# Antibody Fv variants against the sulfur carrier protein ThiS

The starting design is an antibody Fv that sits across the strands and C-terminal tail of ThiS, a sulfur carrier protein from *Veillonella*. Every structure and binding effect described here is computed, not measured.

Target sequence: MVRLLVNGNSVEIAEPISLAHWLESKGYGIKTVAVELDGTIVGPEAYEAIILSDGMQIEVVSFVGGG

Starting design: VH: EVQLVQSGAEVKKPGESLKISCKGSGYTSRFLMIGWVRQMPGKGLEWMGLILPYFGFIEYSPSFQGQVTISADKSITTAYLQWSSLKASDTAMYYCARMLLVLGDGLESWGQGTLVTVSS VL: DIVMTQTPLSSPVTLGQPASISCRSSQSLLWNDEYNLLSWLQQRPGQPPRLLIYEASNRASGVPDRFSGSGAGTDFTLKISRVEAEDVGVYYCMQYYELPYTFGGGTKVEIK

Predicted structure:
Amino acid sequence: MVRLLVNGNSVEIAEPISLAHWLESKGYGIKTVAVELDGTIVGPEAYEAIILSDGMQIEVVSFVGGG
Amino acid sequence: EVQLVQSGAEVKKPGESLKISCKGSGYTSRFLMIGWVRQMPGKGLEWMGLILPYFGFIEYSPSFQGQVTISADKSITTAYLQWSSLKASDTAMYYCARMLLVLGDGLESWGQGTLVTVSS
Amino acid sequence: DIVMTQTPLSSPVTLGQPASISCRSSQSLLWNDEYNLLSWLQQRPGQPPRLLIYEASNRASGVPDRFSGSGAGTDFTLKISRVEAEDVGVYYCMQYYELPYTFGGGTKVEIK
Repeated sequence: MVRLLVNGNSVEIAEPISLAHWLESKGYGIKTVAVELDGTIVGPEAYEAIILSDGMQIEVVSFVGGG
Repeated sequence: EVQLVQSGAEVKKPGESLKISCKGSGYTSRFLMIGWVRQMPGKGLEWMGLILPYFGFIEYSPSFQGQVTISADKSITTAYLQWSSLKASDTAMYYCARMLLVLGDGLESWGQGTLVTVSS
Repeated sequence: DIVMTQTPLSSPVTLGQPASISCRSSQSLLWNDEYNLLSWLQQRPGQPPRLLIYEASNRASGVPDRFSGSGAGTDFTLKISRVEAEDVGVYYCMQYYELPYTFGGGTKVEIK
């Protein structure tokens, strides 16, 4: 069980997954969001390599739906 | 709730530079997204571009790419729109707005507008 | 770019009577099979735009319940159930489905 803080709200996921996978599971396109992870702004090139783990804080905004 | 206050009206000549401002007050957050919108006299609304100051993200409408510069100060409370060389066709009302986010809070607010007049 | 087409261009209406404004998009604004990413704005004479409706049907805070939005996909409607004098102005739809954001051409509501 992984516990995250997403935009100030507690969120639980069953197992560690990549940031890319998590974003896609929420309906976000990687070109439609801006992300800060634990106080560091991260770009789309890092999303696959980052594995979400317990206690991480994510700030995510989506400025368009898709395309 | 963010309130947006824009800089005052400008009367300029063609070829001059100009930088207008949009200052947020009240509650602001890292999710602040500021858009710039042009309204030519008697015409509708045109989206020029946006900035997410905290994230350092800037996107322009293709129609305005290379025509203007959008920026923000480091405090992320003031956004700017600037021209290096104004043309008579730049005469318009310019609004800044806190734009809607997808799955956001449904809050959108607009500045009072800055009238820019460019004439010989 | 998504083209937004509004009808009518002008809507003169008698006080207390309903008004209906149509907006059609050149492609679907439905995101994630759930959210229609369309908003309605009001611009009173001499004032900046004001958000009325977001996500096609959600009233923004402080907007009277005589304003309602409906529709999905490519066809959207703003209704004013009983027009008041303060409702005079130009109404715009805007899509935020993709960049660049685009507006409809506007519909002027006026009292006849």

Residues are numbered sequentially along each chain. The heavy chain covers the strands: its R30 and Y54 make polar contacts with target E36, its F55 lies on a largely hydrophobic patch alongside, and its V102 pairs with the backbone of target S62. The light chain holds the tail, target F63 to G66, through its W31, Y97, L99 and Y101. Each mutant is made from, and compared with, the best design so far, called the parent.

## 1. Heavy-chain R30K + light-chain Y101R

Heavy-chain R30 forms a salt bridge with target E36 and touches target E59, while light-chain Y101 hydrogen-bonds to the target F63 backbone and rests on target V64. Predicted binding is stronger, and the mutant becomes the parent. Both polar contacts survive, and heavy-chain L52, heavy-chain Y54 and light-chain W31 gain packing on target F63, I41 and Y28, respectively. A closer overall fit may explain the gain, which cannot be assigned to either change.

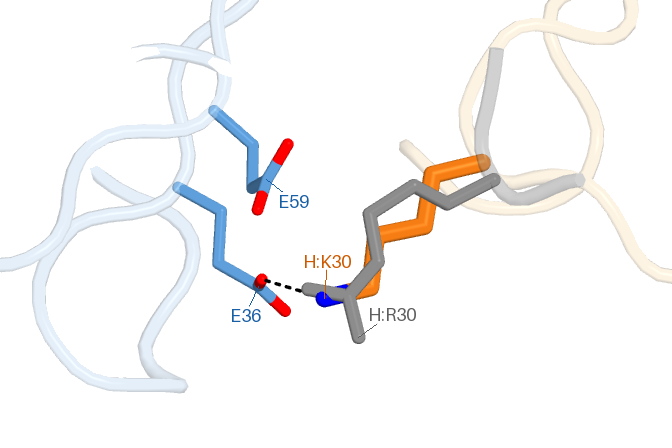
Heavy-chain R30K, with the old side chain in gray, the new one in orange, and target E36 and E59 in blue. Dashes in these pictures mark polar contacts in a single prediction; a bond that most other predictions lack is treated as absent in the text.

## 2. Heavy-chain F55L

Heavy-chain F55 lies against target A34, V35, E36, I41 and V61. The mutant scores far below the parent. The antibody can no longer be placed reliably on the target. Leucine is still hydrophobic, but probably cannot cover this patch as a broad, flat ring does.

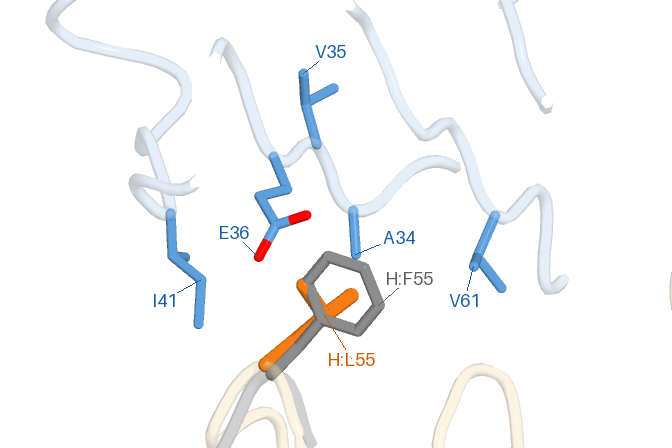
Heavy-chain F55L, laid onto the parent's pose, with target A34, V35, E36, I41 and V61.

## 3. Heavy-chain L52F + light-chain Y96F

Heavy-chain L52 touches target V61 and F63, and light-chain Y96 shares a backbone hydrogen bond with target G65. Predicted affinity decreases sharply, and no dependable binding arrangement emerges. A ring at heavy-chain 52 may crowd the target, although the lost light-chain hydroxyl could also matter.

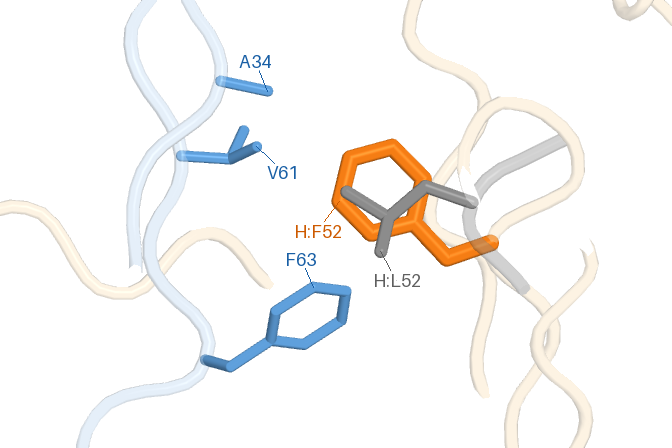
Heavy-chain L52F with target A34, V61 and F63.

## 4. Heavy-chain F31R+M33L

Heavy-chain F31 contacts target N7 and V61, and heavy-chain M33 contacts target F63. Predicted binding is much stronger, so both changes are carried forward. The arginine hydrogen-bonds to the target V60 backbone, while the leucine keeps the F63 contact. A long hydrogen-bond donor may suit this partly polar spot, and leucine may pack with less loss of flexibility than methionine, but their contributions are not separated.

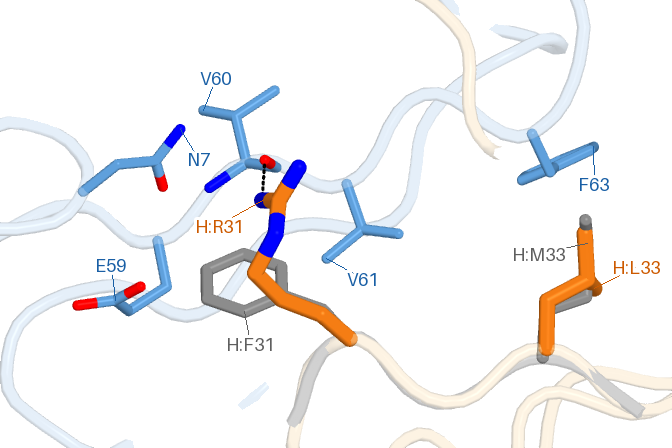
Heavy-chain F31R+M33L with target N7, E59, V60, V61 and F63.

## 5. Heavy-chain L101H

Heavy-chain L101 rests on target V61. The mutant scores below the parent. Histidine keeps that contact, while heavy-chain R31 exchanges its bond to target V60 for a salt bridge with target E59 and packing on target N7 and V61. The polar ring is plausibly a poorer partner for valine.

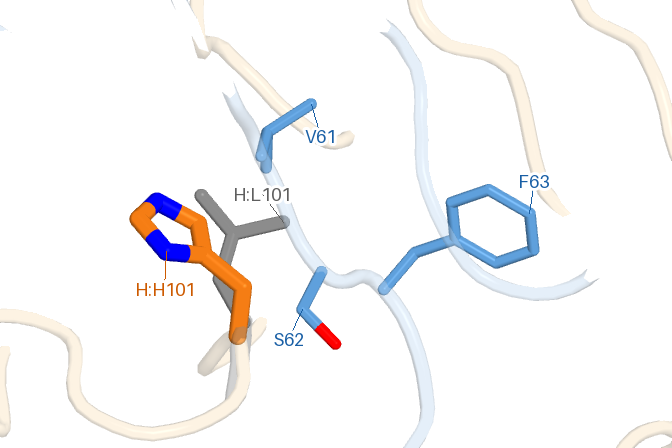
Heavy-chain L101H with target V61, S62 and F63.

## 6. Light-chain E98Y+R101V

Light-chain E98 only grazes target V64, G66 and G67, whereas light-chain R101 hydrogen-bonds to the target F63 backbone. Predicted affinity decreases. The tyrosine settles against target G66 and G67, and new contacts appear elsewhere, but valine cannot supply the side-chain hydrogen bond. That loss may outweigh the added packing.

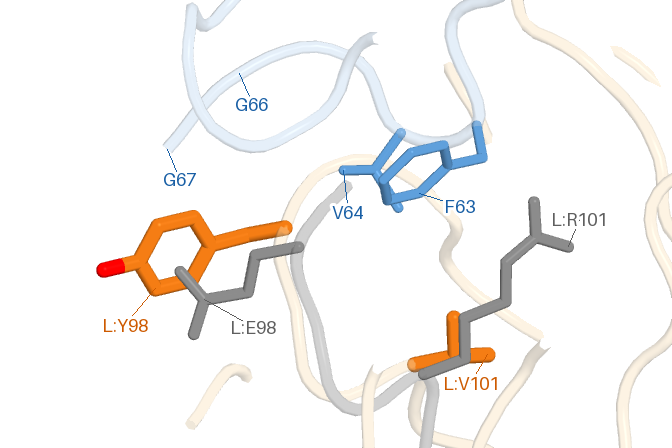
Light-chain E98Y+R101V with target F63, V64, G66 and G67.

## 7. Heavy-chain R31K + light-chain R101Y

These arginines hydrogen-bond to the target backbone at V60 and F63, respectively. With both replaced, predicted binding is weaker. The tyrosine keeps the F63 bond and adds packing on target V64, but the lysine loses the V60 bond and only brushes the target. Lysine's shorter reach may contribute, as may undoing a change from mutant 1.

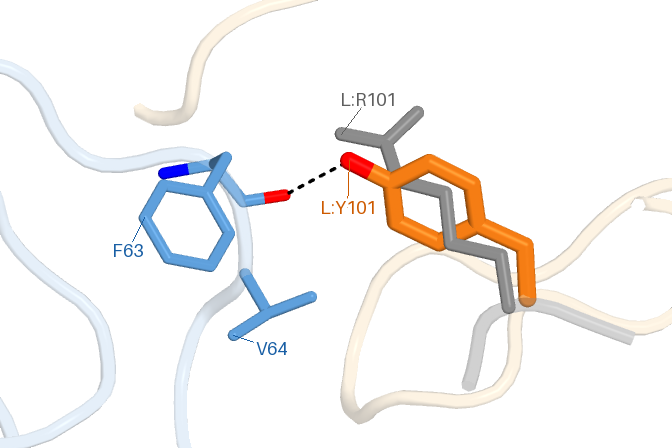
Light-chain R101Y with target F63 and V64.

## 8. Heavy-chain Y54F + light-chain Y96T

Heavy-chain Y54 hydrogen-bonds to target E36 and leans on target E36 and I41; light-chain Y96 pairs with the target G65 backbone. The mutant scores far below the parent. The packing and backbone pairing persist, but phenylalanine has no hydroxyl to offer E36. The missing bond is a likely cause, though removing the light-chain ring could also unsettle its loop.

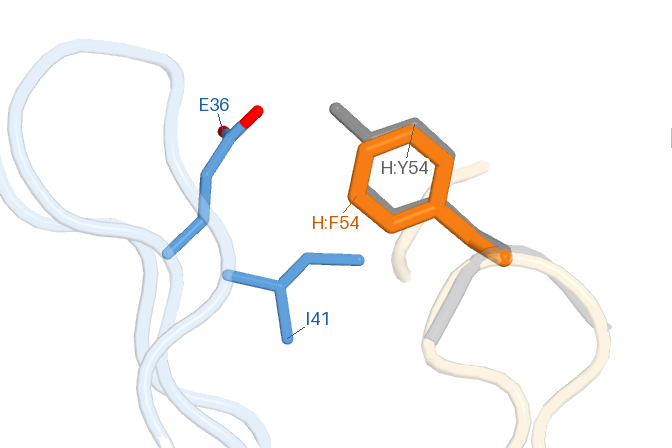
Heavy-chain Y54F with target E36 and I41.

## 9. Heavy-chain L101T + light-chain Y97H

Heavy-chain L101 touches target V61, while light-chain Y97 bonds to the backbone of target G65 and G66 and packs against the latter. Predicted affinity is essentially unchanged, and the parent is retained. Threonine still reaches target V61, and heavy-chain R31 shifts as in mutant 5. Histidine loses the packing but keeps both bonds, presumably because they come from its main chain.

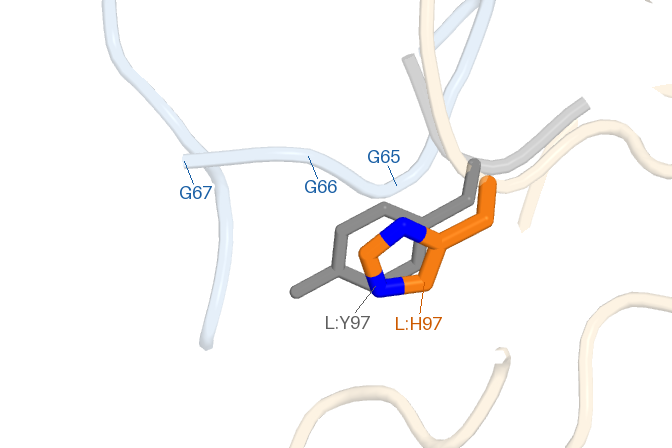
Light-chain Y97H with target G65, G66 and G67.

## 10. Heavy-chain K30D+Y54R

Heavy-chain K30 and Y54 both engage target E36, through a salt bridge and a hydrogen bond. Predicted binding is much weaker. The arginine forms its own salt bridge with E36 but lacks the tyrosine's packing, the aspartate makes no lasting contact, and heavy-chain R31 loses its backbone bond. A negative charge near target E36 and E59 probably compounds the loss of the ring.

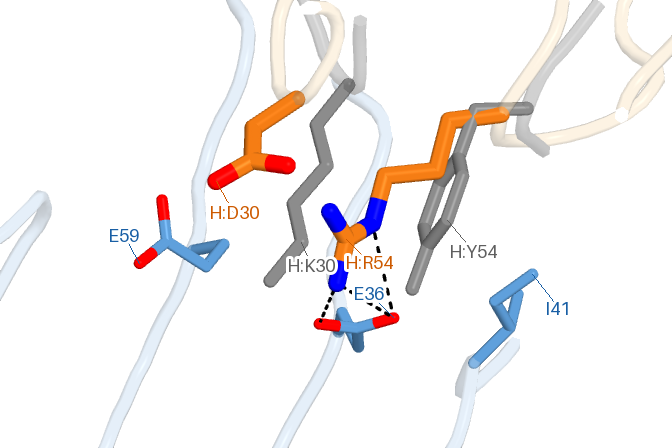
Heavy-chain K30D+Y54R with target E36, I41 and E59.

## 11. Heavy-chain F57V

Heavy-chain F57 sits against target F63. Predicted affinity increases, making this mutant the parent. Valine keeps the contact, and heavy-chain L50 and E59 now reach target F63 too. Light-chain N32 gains a hydrogen bond to the target K26 backbone, while light-chain Y97 loses its packing on target G66. The smaller side chain seems to let the target's ring settle among more neighbors.

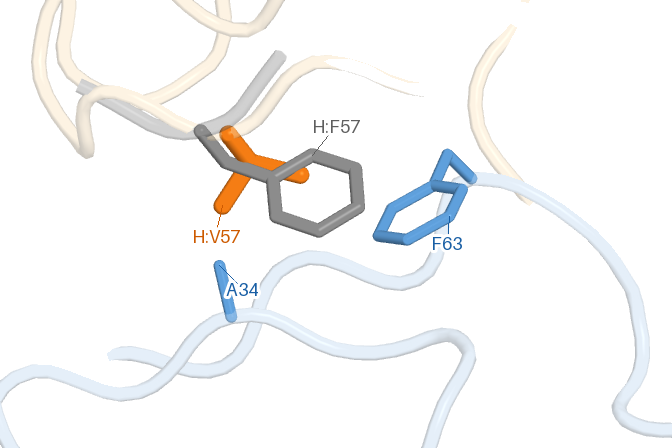
Heavy-chain F57V with target A34 and F63.

## 12. Heavy-chain V102N + light-chain L99Y

Heavy-chain V102 pairs with the target S62 backbone and packs against target S62 and V64; light-chain L99 touches target F63 and V64. Predicted affinity decreases greatly. The asparagine holds no stable contact, the tyrosine retains only V64, and light-chain N32 loses its bond to target K26. Added polarity, added bulk or both probably disturb the hydrophobic grip on the start of the tail.

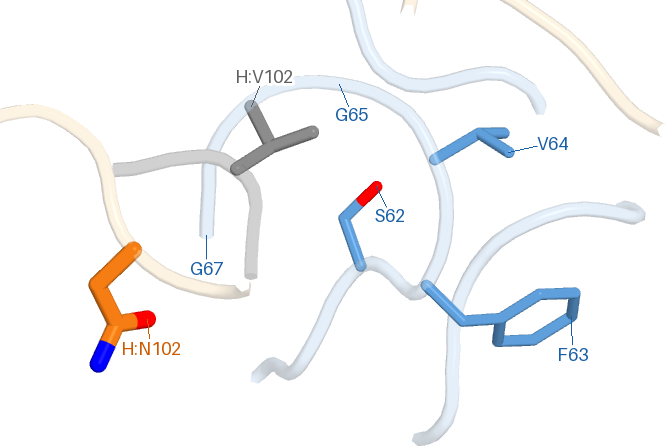
Heavy-chain V102N with target S62, F63, V64, G65 and G67.

## 13. Heavy-chain L50V

Heavy-chain L50 is among the residues surrounding target F63. The mutant scores below the parent. Valine makes no consistent contact with the target, most likely because it is too short to reach the ring.

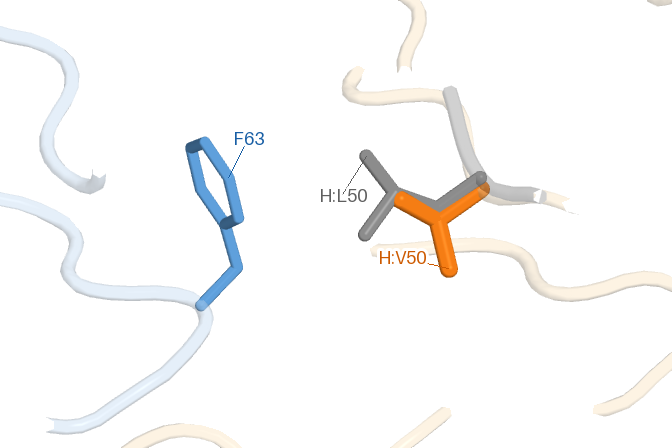
Heavy-chain L50V with target F63.

## 14. Heavy-chain L52Y+L101K

Heavy-chain L52 and L101 contact target F63 and V61, respectively. Predicted binding is far weaker, and the modelled complex has no reliable geometry. As in mutant 3, a ring at heavy-chain 52 may be too large, but placing a charge against target V61 could also be costly.

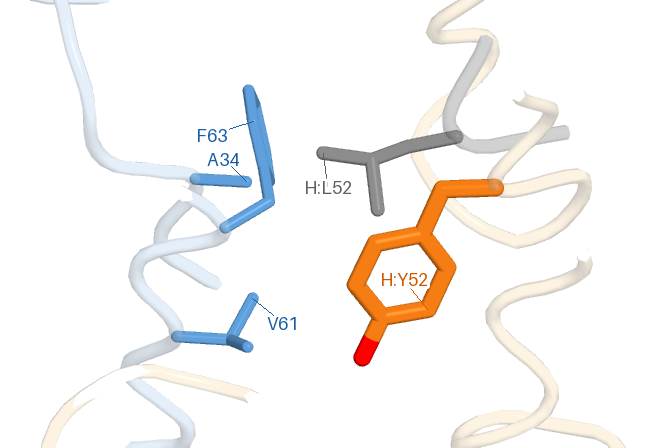
Heavy-chain L52Y with target A34, V61 and F63.

## 15. Heavy-chain R31K+V102M

In this parent, heavy-chain R31 only skims target N7 and V61, while heavy-chain V102 holds target S62 and V64. Predicted affinity decreases. Methionine keeps those contacts and extends to target Y28 and G65, but the lysine has no steady partner. Heavy-chain K30 loses packing on target E36, and light-chain N32 loses its bond to target K26. These losses may outweigh the methionine's wider reach.

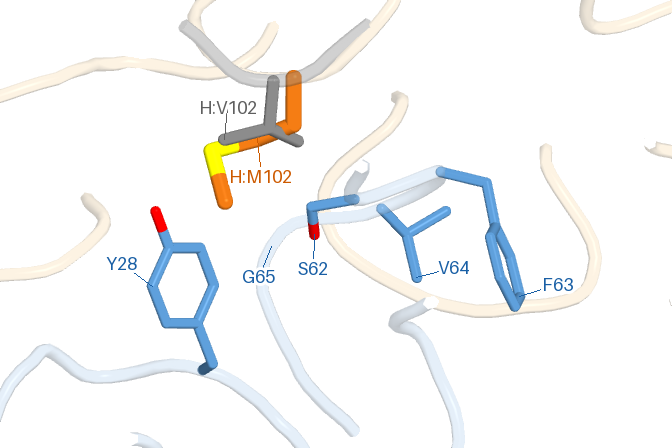
Heavy-chain V102M with target Y28, S62, F63, V64 and G65.

## 16. Light-chain E98N

Light-chain E98 has only marginal contact with target V64 and G67. The mutant scores about level with the parent and is not carried forward. Asparagine meets the tail just as lightly, suggesting that the charge here matters little.

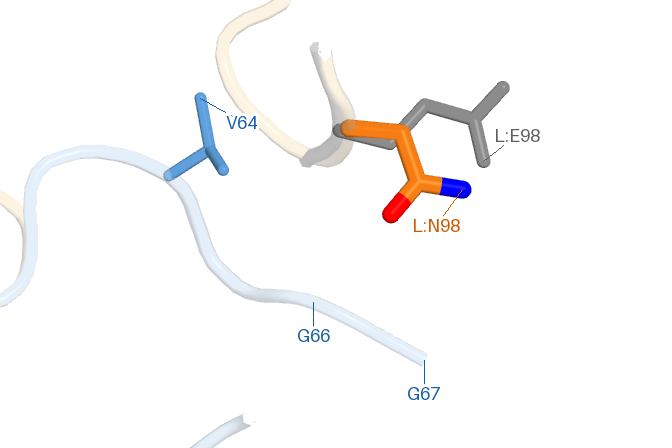
Light-chain E98N with target V64, G66 and G67.

## 17. Heavy-chain R31I+Y54N

Heavy-chain R31 lies loosely beside target N7 and V61, and heavy-chain Y54 bonds to target E36 while covering target I41. Predicted binding is much weaker, with no trustworthy placement of the antibody. Asparagine is probably too short to do the tyrosine's work, though the isoleucine may share responsibility.

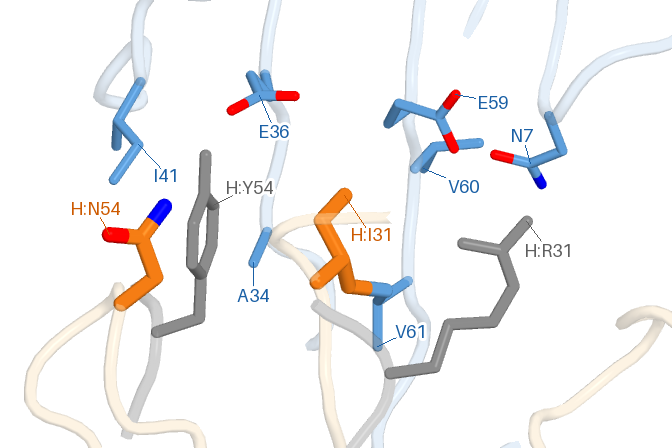
Heavy-chain R31I+Y54N with target N7, A34, E36, I41, E59, V60 and V61.

## 18. Heavy-chain K30Y+R31H

Heavy-chain K30 packs against target E36 and E59 and forms a salt bridge with the former; heavy-chain R31 grazes target N7 and V61. This pair scores below the parent. Histidine rests on target V61, but the tyrosine hardly reaches the target. Loss of the salt bridge is a plausible explanation.

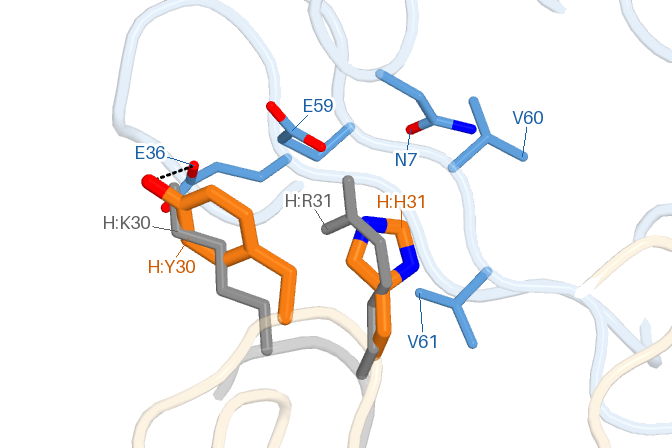
Heavy-chain K30Y+R31H with target N7, E36, E59, V60 and V61.

## The best design

Mutant 11 is the best overall, carrying heavy-chain R30K+F31R+M33L+F57V and light-chain Y101R. Its predicted binding is much stronger than that of the starting design, and its interface is modelled with confidence.

Final design: VH: EVQLVQSGAEVKKPGESLKISCKGSGYTSKRLLIGWVRQMPGKGLEWMGLILPYFGVIEYSPSFQGQVTISADKSITTAYLQWSSLKASDTAMYYCARMLLVLGDGLESWGQGTLVTVSS VL: DIVMTQTPLSSPVTLGQPASISCRSSQSLLWNDEYNLLSWLQQRPGQPPRLLIYEASNRASGVPDRFSGSGAGTDFTLKISRVEAEDVGVYYCMQYYELPRTFGGGTKVEIK

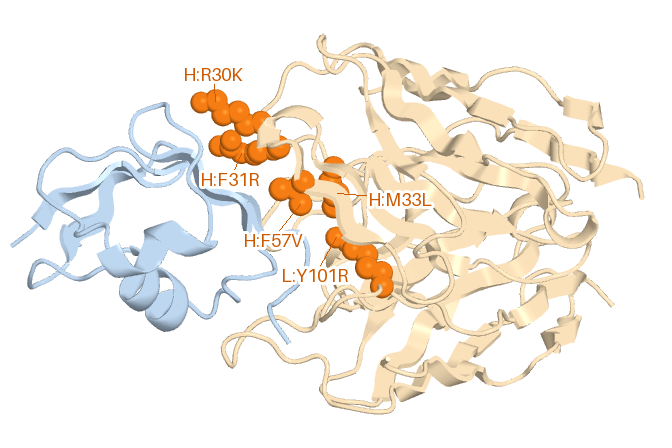
The final complex, with the target in pale blue, the antibody in pale orange, and side chains that differ from the start as orange spheres.

## What ThiS wants from a binder

Around target E36, the predictions favor a positive charge at heavy-chain 30, a tyrosine at heavy-chain 54 and a phenylalanine at heavy-chain 55. Around target F63, they favor aliphatic side chains of matched size: leucines at heavy-chain 33, 50 and 52 and light-chain 99, with valine at heavy-chain 57. Heavy-chain L101 and V102 cover target V61, S62 and V64.

The target's glycine-rich tail offers mainly backbone, which light-chain W31, Y96, Y97 and R101 engage through hydrogen bonds. Light-chain 97 and 98 appear to tolerate some variation. Arginine seems preferred at heavy-chain 31, although its faint final contacts do not explain why.

The predictions disfavor shortening heavy-chain L50 to valine or F55 to leucine, and placing histidine at heavy-chain 101. Less certainly, because the evidence comes from paired changes, they argue against removing the positive charge at heavy-chain 30, adding a ring at heavy-chain 52, or replacing heavy-chain Y54, heavy-chain V102 or light-chain R101.